The target was a transcriptional regulator from Bradyrhizobium, or possibly one domain of it.

Target sequence: MLAQRLSRNLTDEERMIAYIEAAGASGIAAYEIANKGKIARDRVAVIGEMFENMGMIRSALVRTSDRGRKGTRYFMSKYGEPMIGEGGRLIPA

Starting nanobody, numbered sequentially along its chain: QVQLVESVGGLVQPGDSLRLSCAASGPTSDIALMAWFRQVPGKEREFVSHIIFGRYTRYADSVEGRFTISRDSAKRTVYLQMNTLAPEDTAAYYCAAVRRGNLFRYLNGEADSWGQGTLVTVSS

In silico complex, binder last:
């Protein structure tokens, strides 16, 4: 029983929500999920939008470097709305 | 195909509690989401609560803090604990199930299986 359950293939959705949950209050960027899960970037975006519409997660555009583009970052809803500073960077809680 | 059977509802007074159950049978290992909806005669069916992957819950604003959705350890039965019931909670309550891979259909108001519905009446 346990070995069969542990060997069951997880869907992209199941893996993605697990990554977001494990990331805690800091959240996890879409590109990190794509890399970790080997999930196409477009599919991460589609699943992320679905999860947000279901109230499971929140998303925000967050700048990762001073001159870098903003990228989508996901947070479990239980942490509330993420706070983004004037420079587009995540403000620690 | 997954079959869903709700428990018998009831007639209760304002302030009472009532617990509904929904037992699933058939290929239940493929269920990703279970939900409760309710319908007042003459009105559209409305969302009450859902539980996704057995863990992630959401509630309609009108019931948050009063109702709790949960499941048993085998994920074959979902419950709706309804506390502090008011006349506005009077409705037919339906459980629904959505299979893995069909979650996008749920966003459009669809489900793979629906229960027959059970009436909850809160007297005024």
């Amino acid at each position: 029983m346990l070995a069969q359950r542990l060997s069951r293939n997880l869907t992209d959705e199941e893996r993605m929500i697990a990554y977001i949950e494990a990331a805690g209050a800091s959240g996890i960027a879409a590109y990190e999920i794509a890399n970790k899960g080997k999930i196409a970037r477009d599919r991460v975006a589609v699943i992320g939008e679905m999860f947000e519409n279901m109230g499971m997660i929140r998303s925000a555009l967050v700048r990762t470097s001073d001159r870098g583009r903003k990228g989508t970052r996901y947070f479990m809803s239980k942490y509330g709305e993420p706070m983004i500073g004037e420079g587009g960077r995540l403000i620690p809680a | 195909q997954v079959q869903l059977v709700e428990s018998v509802g009831g007639l209760v007074q304002p302030g009472d509690s009532l617990r509904l159950s929904c037992a699933a049978s058939g290929p239940t290992s493929d269920i990703a989401l279970m939900a409760w909806f309710r319908q007042v005669p003459g009105k559209e069916r409305e969302f009450v609560s859902h539980i996704i992957f057995g863990r992630y819950t959401r509630y309609a604003d009108s019931v948050e803090g009063r109702f709790t959705i949960s499941r048993d350890s085998a994920k074959r039965t979902v419950y709706l604990q309804m506390n502090t019931l008011a006349p506005e909670d009077t409705a037919a309550y339906y459980c629904a199930a959505v299979r893995r891979g069909n979650l996008f259909r749920y966003l459009n108001g669809e489900a793979d299986s629906w229960g027959q519905g059970t009436l909850v009446t809160v007297s005024s």

Nobody measured binding here: every structure and outcome below is a computed prediction.

The first mutant, R58L, was predicted to be about as potent a binder as the starting design. In the binder's CDR2 loop, R58 had rested against the target's M54, at the end of a helix. Leucine kept that contact and added the neighboring G55, while the binder's H50 picked up contact with M54 and a hydrogen bond to its backbone. Arginine's charge seemed dispensable, but the new contacts brought no clear gain. The starting design remained the baseline, the best design so far and the parent of the next mutant.

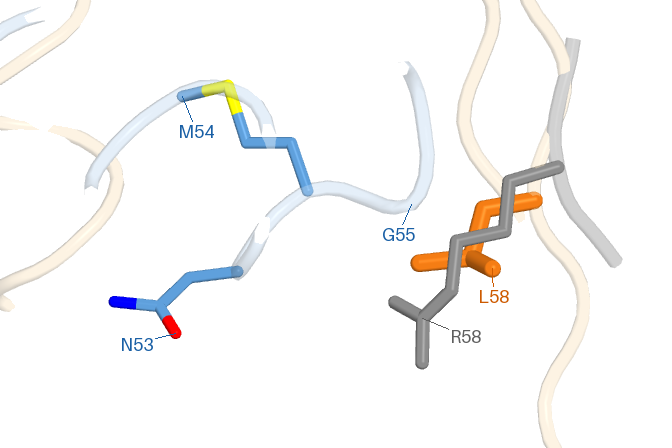
R58L beside the target's N53, M54 and G55, with the old side chain in gray, the new one in orange and target residues in blue. Throughout, dashed lines are the polar contacts of just the one model drawn; a bond that most other predictions lack is treated as absent in the text.

Y56L/L103Y/Y106E yielded a binder expected to grip the target less firmly than the baseline. The binder's Y56 had lain across the target's I17, M56 and M76 and hydrogen-bonded to E21, while L103 and Y106 in CDR3 both met the target's M54, with L103 also reaching M50. Leucine cannot make that hydrogen bond, and glutamate is an unlikely partner for methionine. But the mutant could not be placed reliably on the target, and no single change could be blamed. All three were dropped.

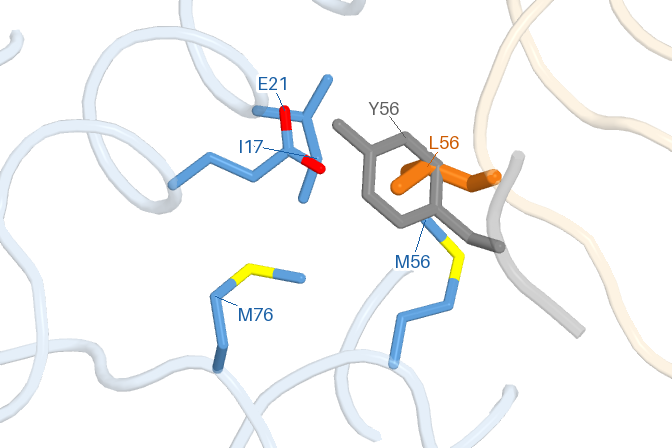
Y56L with the target's I17, E21, M56 and M76.

For the mutant carrying S29R, predicted association with the target was on par with the baseline. Position 29 sits in the binder's CDR1, and neither serine nor arginine made lasting contact from there. The added positive charge apparently found no partner, and serine stayed.

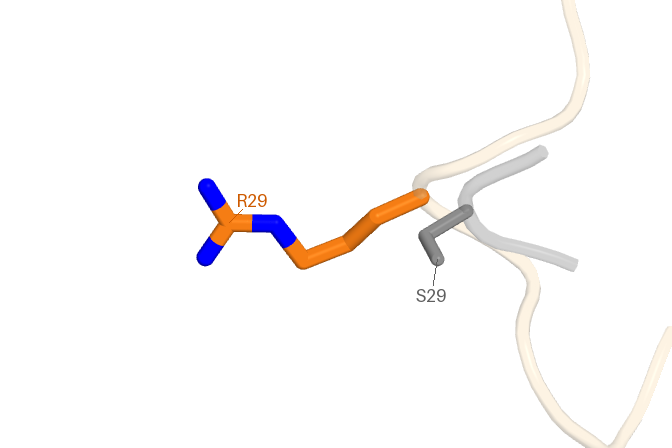
S29R, with no target residue near enough to draw.

S29K left the binder's modelled potency essentially unchanged. Lysine, like arginine, stayed clear of the target. The target does offer glutamates at the interface, but this position seemed too remote to make use of them, and the change was not kept.

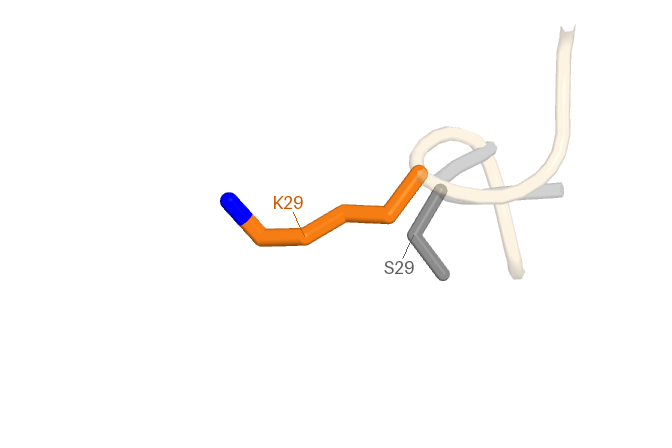
S29K, with no target residue within drawing range.

F53L/R55E/L107F gave a looser predicted grip than the baseline. The binder's F53 had covered the target's E13, E14, I17 and M56, its R55 had formed a salt bridge with E21, and its L107 had leaned on M50 and M54. No dependable bound structure emerged for the mutant. Putting a glutamate opposite the target's E21 could well have turned attraction into repulsion, though the lost ring at 53 or the added bulk at 107 might also have mattered. The baseline stood.

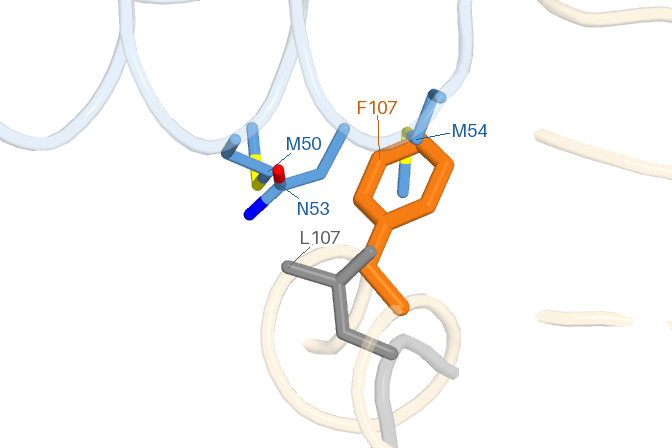
L107F near the target's M50, N53 and M54, with the mutant overlaid on the earlier design's pose.

With Y106D, computed association was about as favorable as for the baseline. The binder's tyrosine had touched the target's M54, and the short, charged aspartate did not. The binder's F53 also let go of the target's M56, and F104 lost V46 and M50. Those losses would suggest a penalty, so the contacts did not explain the tie. Tyrosine was retained.

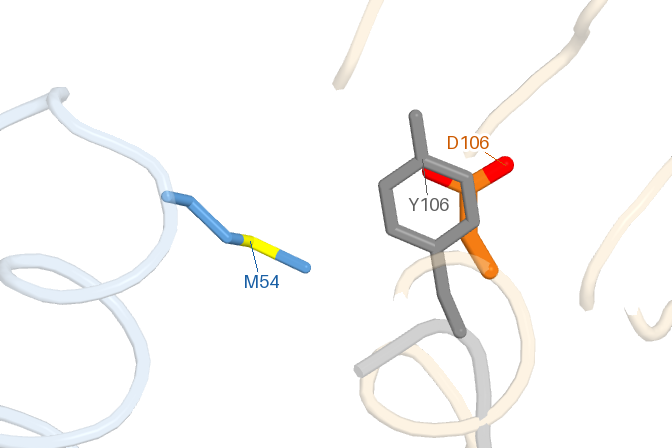
Y106D next to the target's M54.

V98L rendered the binder more potent in the prediction. Neither valine nor leucine at this position near the start of CDR3 was in regular contact with the target, so the interface offered no direct explanation. The longer side chain may have helped support the loop from within the binder. This mutant became the baseline.

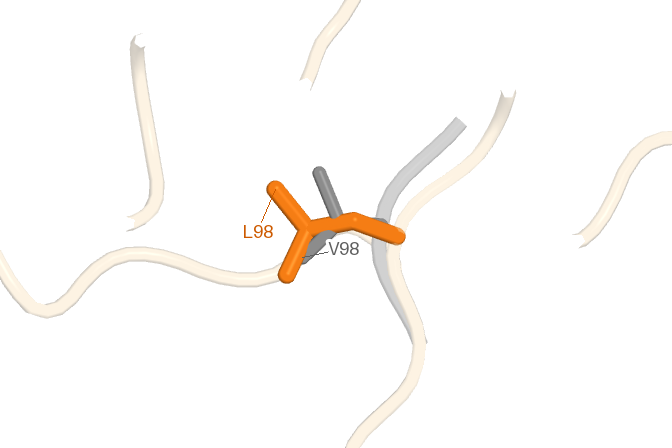
V98L, with no target residue close enough to show.

F53I produced a binder predicted to hold the target far less firmly. In the baseline, the binder's F53 lay against E14 and I17 on one target helix, F51 on another, and M56 in a loop. With isoleucine, the binding position became uncertain. Both side chains are hydrophobic, so the likely difference was shape: a broad, flat ring can span a surface that a shorter, branched chain cannot. Phenylalanine stayed.

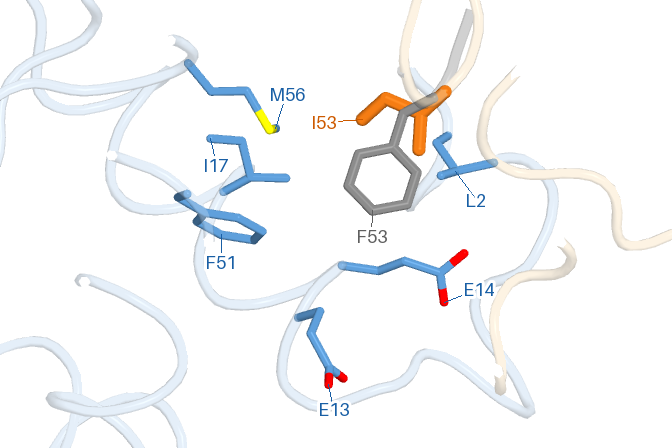
F53I among the target's L2, E13, E14, I17, F51 and M56, with the mutant superimposed on the earlier design's pose.

For the binder carrying R58V, predicted association was favored over the baseline. Here the binder's arginine had been touching the target's M54 and hydrogen-bonding to the backbone of N53. Valine gave up both and settled against G55 and M56 in the adjoining target loop, while the binder's F53 lost its own contact with M56. Glycine has no side chain and allows a close approach, which may have suited a compact hydrophobic residue better than a long, flexible one. R58V joined V98L in the baseline.

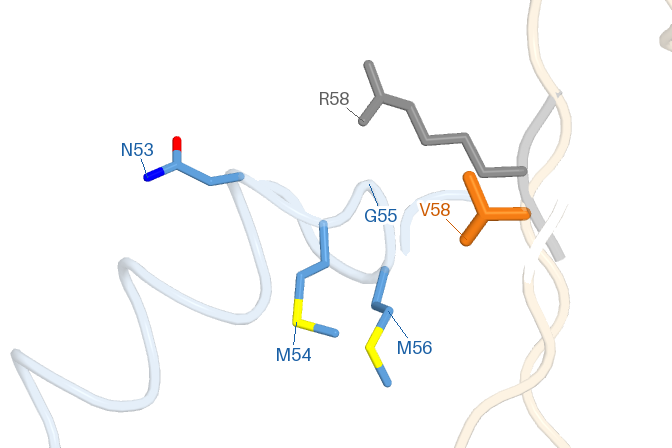
R58V alongside the target's N53, M54, G55 and M56.

F104L made the binder much less potent, according to the prediction. The binder's F104, in CDR3, had rested on the target's M50, and leucine still reached the same residue, so the identity of the partner did not account for the drop. Aromatic rings often pair well with methionine's sulfur, and the smaller leucine may have made a poorer version of that contact. The change was discarded.

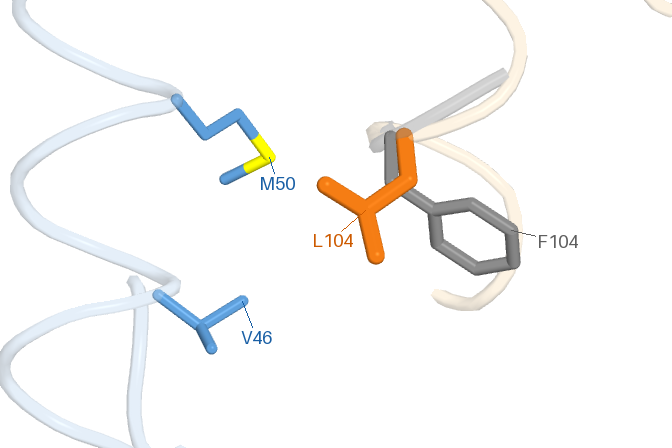
F104L with the target's V46 and M50.

Y106N yielded a binder with a weaker modelled grip than the baseline. Asparagine lost the contact that the binder's tyrosine made with the target's M54. It would be tempting to stop there, but aspartate had lost the same contact on an earlier baseline with no clear cost. The ring's value may have depended on the rest of the binder, or the charge may have made a difference. Tyrosine was kept.

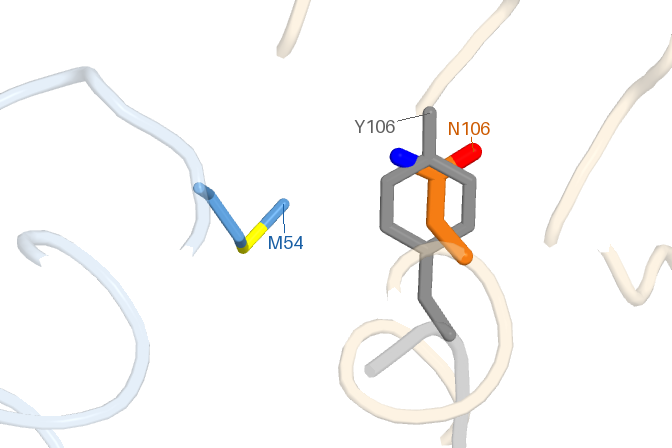
Y106N beside the target's M54.

With V58L, predicted association was strongly disfavored relative to the baseline. The binder's valine had touched both G55 and M56 of the target. Leucine kept only G55, and the binder's F53 regained M56. This agreed with the earlier mutants at position 58: leucine had merely matched arginine, and valine had beaten it. Of the three, only valine met M56, suggesting that its short, branched shape mattered more than hydrophobicity alone. Valine stayed.

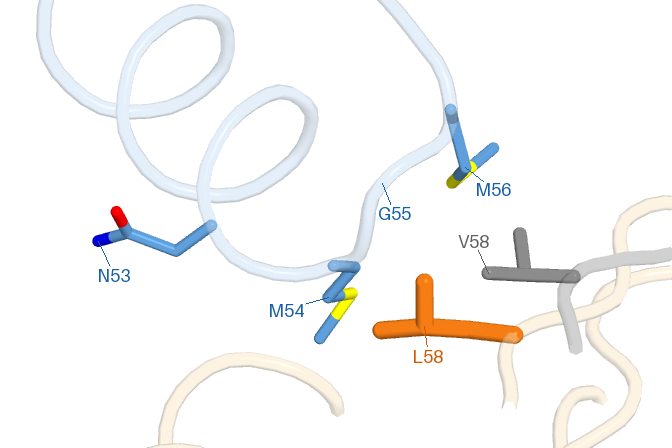
V58L against the target's N53, M54, G55 and M56.

F53P/Y56D/R100W rendered the binder far less potent in the prediction, and it docked in a different pose. Proline lost the hold that the binder's F53 had on the target's E13, E14, I17 and F51. Aspartate gave up Y56's contacts with the target's I17, E21, M56 and M76, instead touching G55 and forming a salt bridge with the target's own R58. Tryptophan traded the salt bridge between the binder's R100 and the target's E14 for contact with M76 and K78. The new contacts evidently did not make up for the old, though the loss could not be divided among the changes. None was kept.

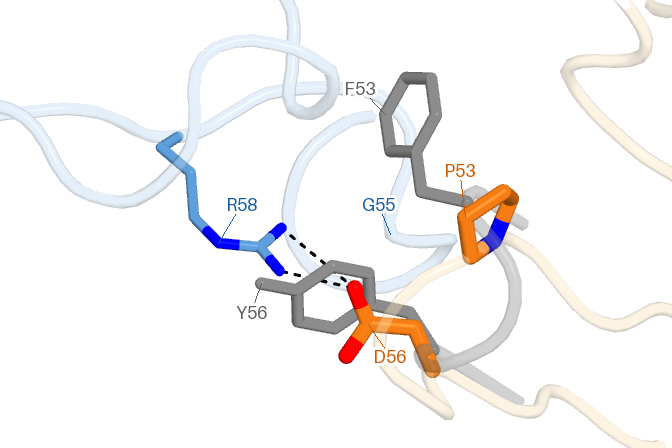
Y56D and F53P with the target's G55 and R58, the old binder overlaid on the new pose.

R100P on its own loosened the binder's predicted grip. The arginine in CDR3 had paired with the target's E14, whereas proline only grazed T11 in a nearby target loop. Losing the salt bridge was the simplest explanation, although proline also restricts the backbone and could have disturbed CDR3. Arginine remained.

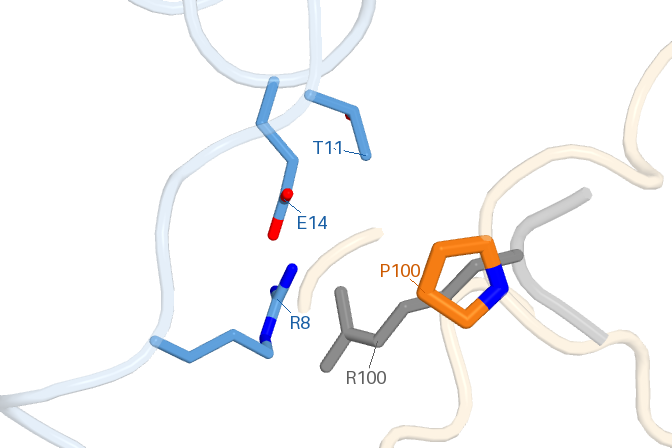
R100P near the target's R8, T11 and E14.

For the mutant carrying L107R, computed association was level with the baseline. The binder's leucine had sat against the target's M50 and N53, and arginine made no persistent contact in its place. Position 107 was probably at the rim of the interface, where a charged side chain could turn toward water at little cost. With nothing gained, leucine was carried forward.

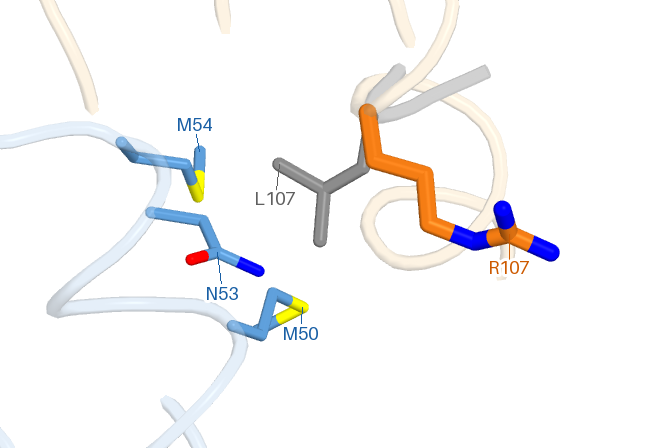
L107R by the target's M50, N53 and M54.

Y56V lowered the binder's predicted potency. Valine still met the target's M56 and M76, but it fell short of I17 and E21 and had no hydroxyl for the hydrogen bond to E21. The binder's F53 gained contact with M56 and its R55 with E21, apparently without making up the difference. Tyrosine seemed to suit this spot by doing two jobs, covering hydrophobic residues with its ring and meeting a carboxylate with its tip. It stayed.

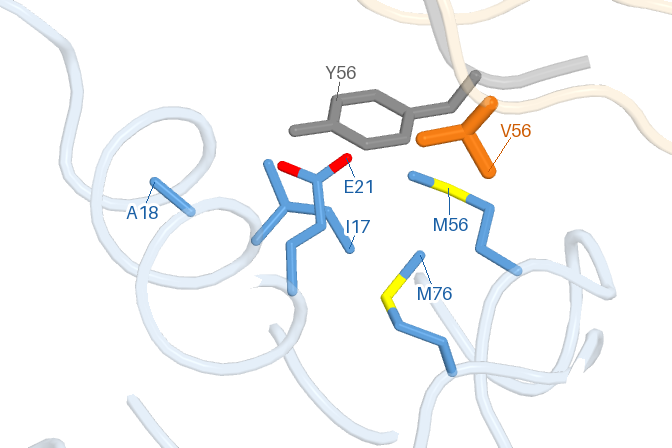
Y56V among the target's I17, A18, E21, M56 and M76.

D30G/I52V/Y106F yielded a binder predicted to grip more firmly than the baseline. Position 30 in the binder's CDR1 stayed off the target as either residue. In CDR2, isoleucine had touched the target's M54 and M56, and the smaller valine kept only M56. Phenylalanine at 106 preserved the contact with M54 without tyrosine's hydroxyl. Meanwhile the binder's H50 shifted its side-chain contact from M54 to M56, and F53 lost the target's F51. A subtle repacking around the methionines was plausible, but the contacts did not single out a cause. All three changes entered the baseline together.

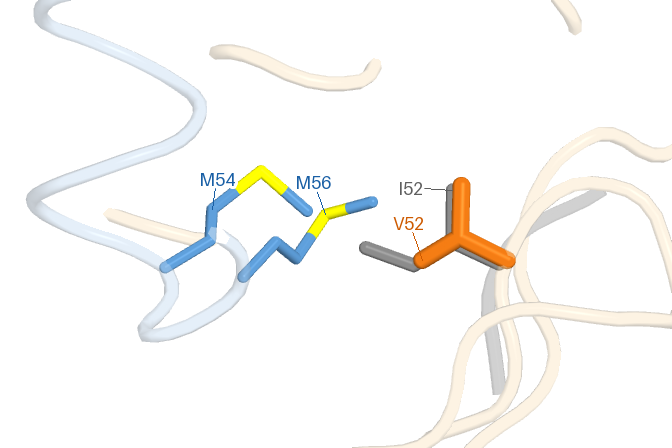
I52V with the target's M54 and M56.

With F53Y/L103W/F104W, predicted association was less favorable than for the baseline. Tyrosine at the binder's position 53 kept the target's E14 and I17 but lost E13. Tryptophan at 103 moved from the target's M50 to F51 and M54, and tryptophan at 104 kept M50, lost V46, and also reached F51 and M54. The binder's H50 gained M54, while L107 lost M50. The larger rings may have crowded the same stretch of helix, though their effects could not be separated from that of the added hydroxyl. The baseline was unchanged.

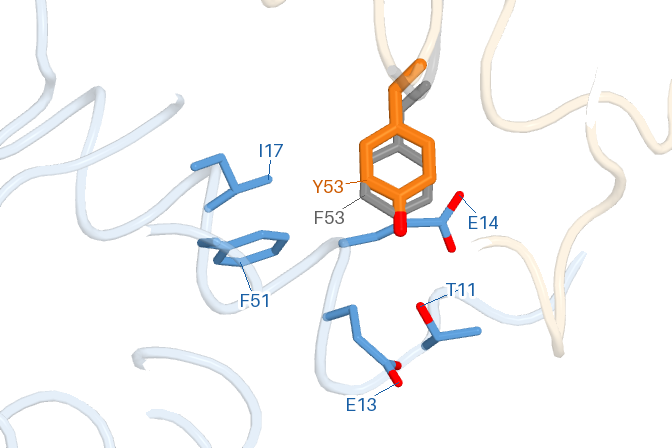
F53Y beside the target's T11, E13, E14, I17 and F51.

G109P rendered the binder less potent in the prediction. Neither residue at this CDR3 position engaged the target, yet contacts shifted elsewhere. The binder's L107 lost the target's M50 and M54, H50 moved from M56 to M54, V52 gained M54, and F53 regained F51. Glycine permits backbone angles that proline forbids, so the change may have reshaped the loop and unsettled its neighbors. Glycine was retained.

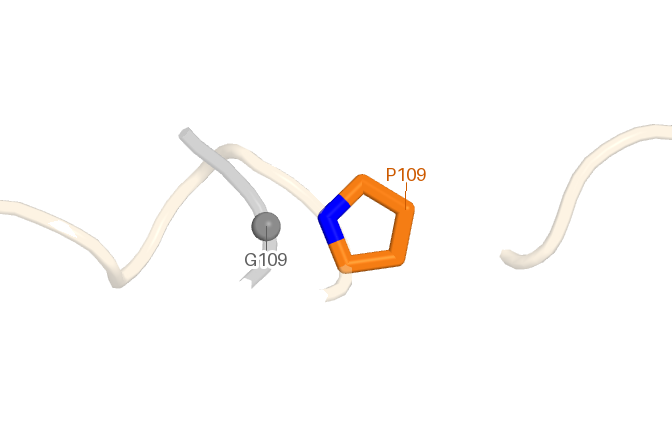
G109P, with no target residue lying close enough to draw.

The best design overall carried D30G/I52V/R58V/V98L/Y106F. It was predicted to bind far better than the starting nanobody, with a confidently modelled interface.

Final sequence: QVQLVESVGGLVQPGDSLRLSCAASGPTSGIALMAWFRQVPGKEREFVSHIVFGRYTVYADSVEGRFTISRDSAKRTVYLQMNTLAPEDTAAYYCAALRRGNLFRFLNGEADSWGQGTLVTVSS

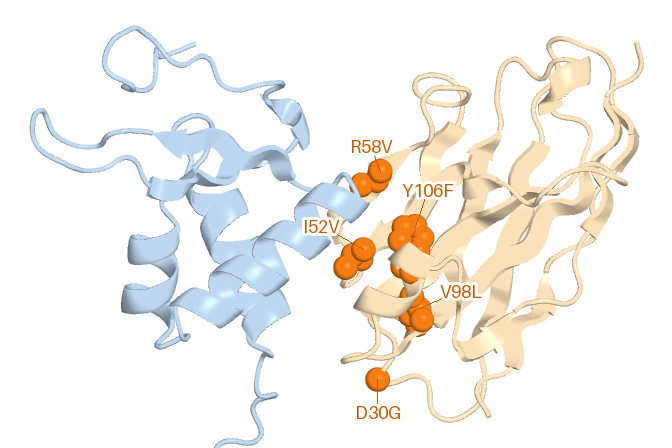
The whole final complex, with the target in pale blue, the binder in pale orange and the side chains that differ from the start as orange spheres.

Taken together, the predictions favored a binder that covered the target's methionine-rich surface with well-fitted hydrophobic side chains and met its flanking glutamates with arginines. In CDR2, that meant phenylalanine at 53 over the target's E13, E14 and I17, tyrosine at 56 reaching from M56 and M76 to I17 and E21, and a compact valine at 58 against G55 and M56. The binder's H50 and V52 also met M56, with H50 hydrogen-bonding to the backbone of M54. In CDR3, phenylalanine was favored at 104 over the target's V46 and M50, with L103, F106 and the more replaceable L107 covering M50 and M54. The binder's R100 paired with the target's E14 and its R55 with E21, although R55 was never changed alone. Away from the target, the predictions preferred leucine to valine at 98, and glycine to proline at 109.

The changes to avoid, on these predictions, were aliphatic replacements for the rings at 53, 56 and 104, a side chain longer than valine at 58, asparagine at 106, and proline at 100 or 109. Extra positive charge at 29 offered nothing, and enlarging several interface residues at once fared worse than leaving them alone. The predictions favored a particular shape at each key position over simply adding bulk or hydrophobicity.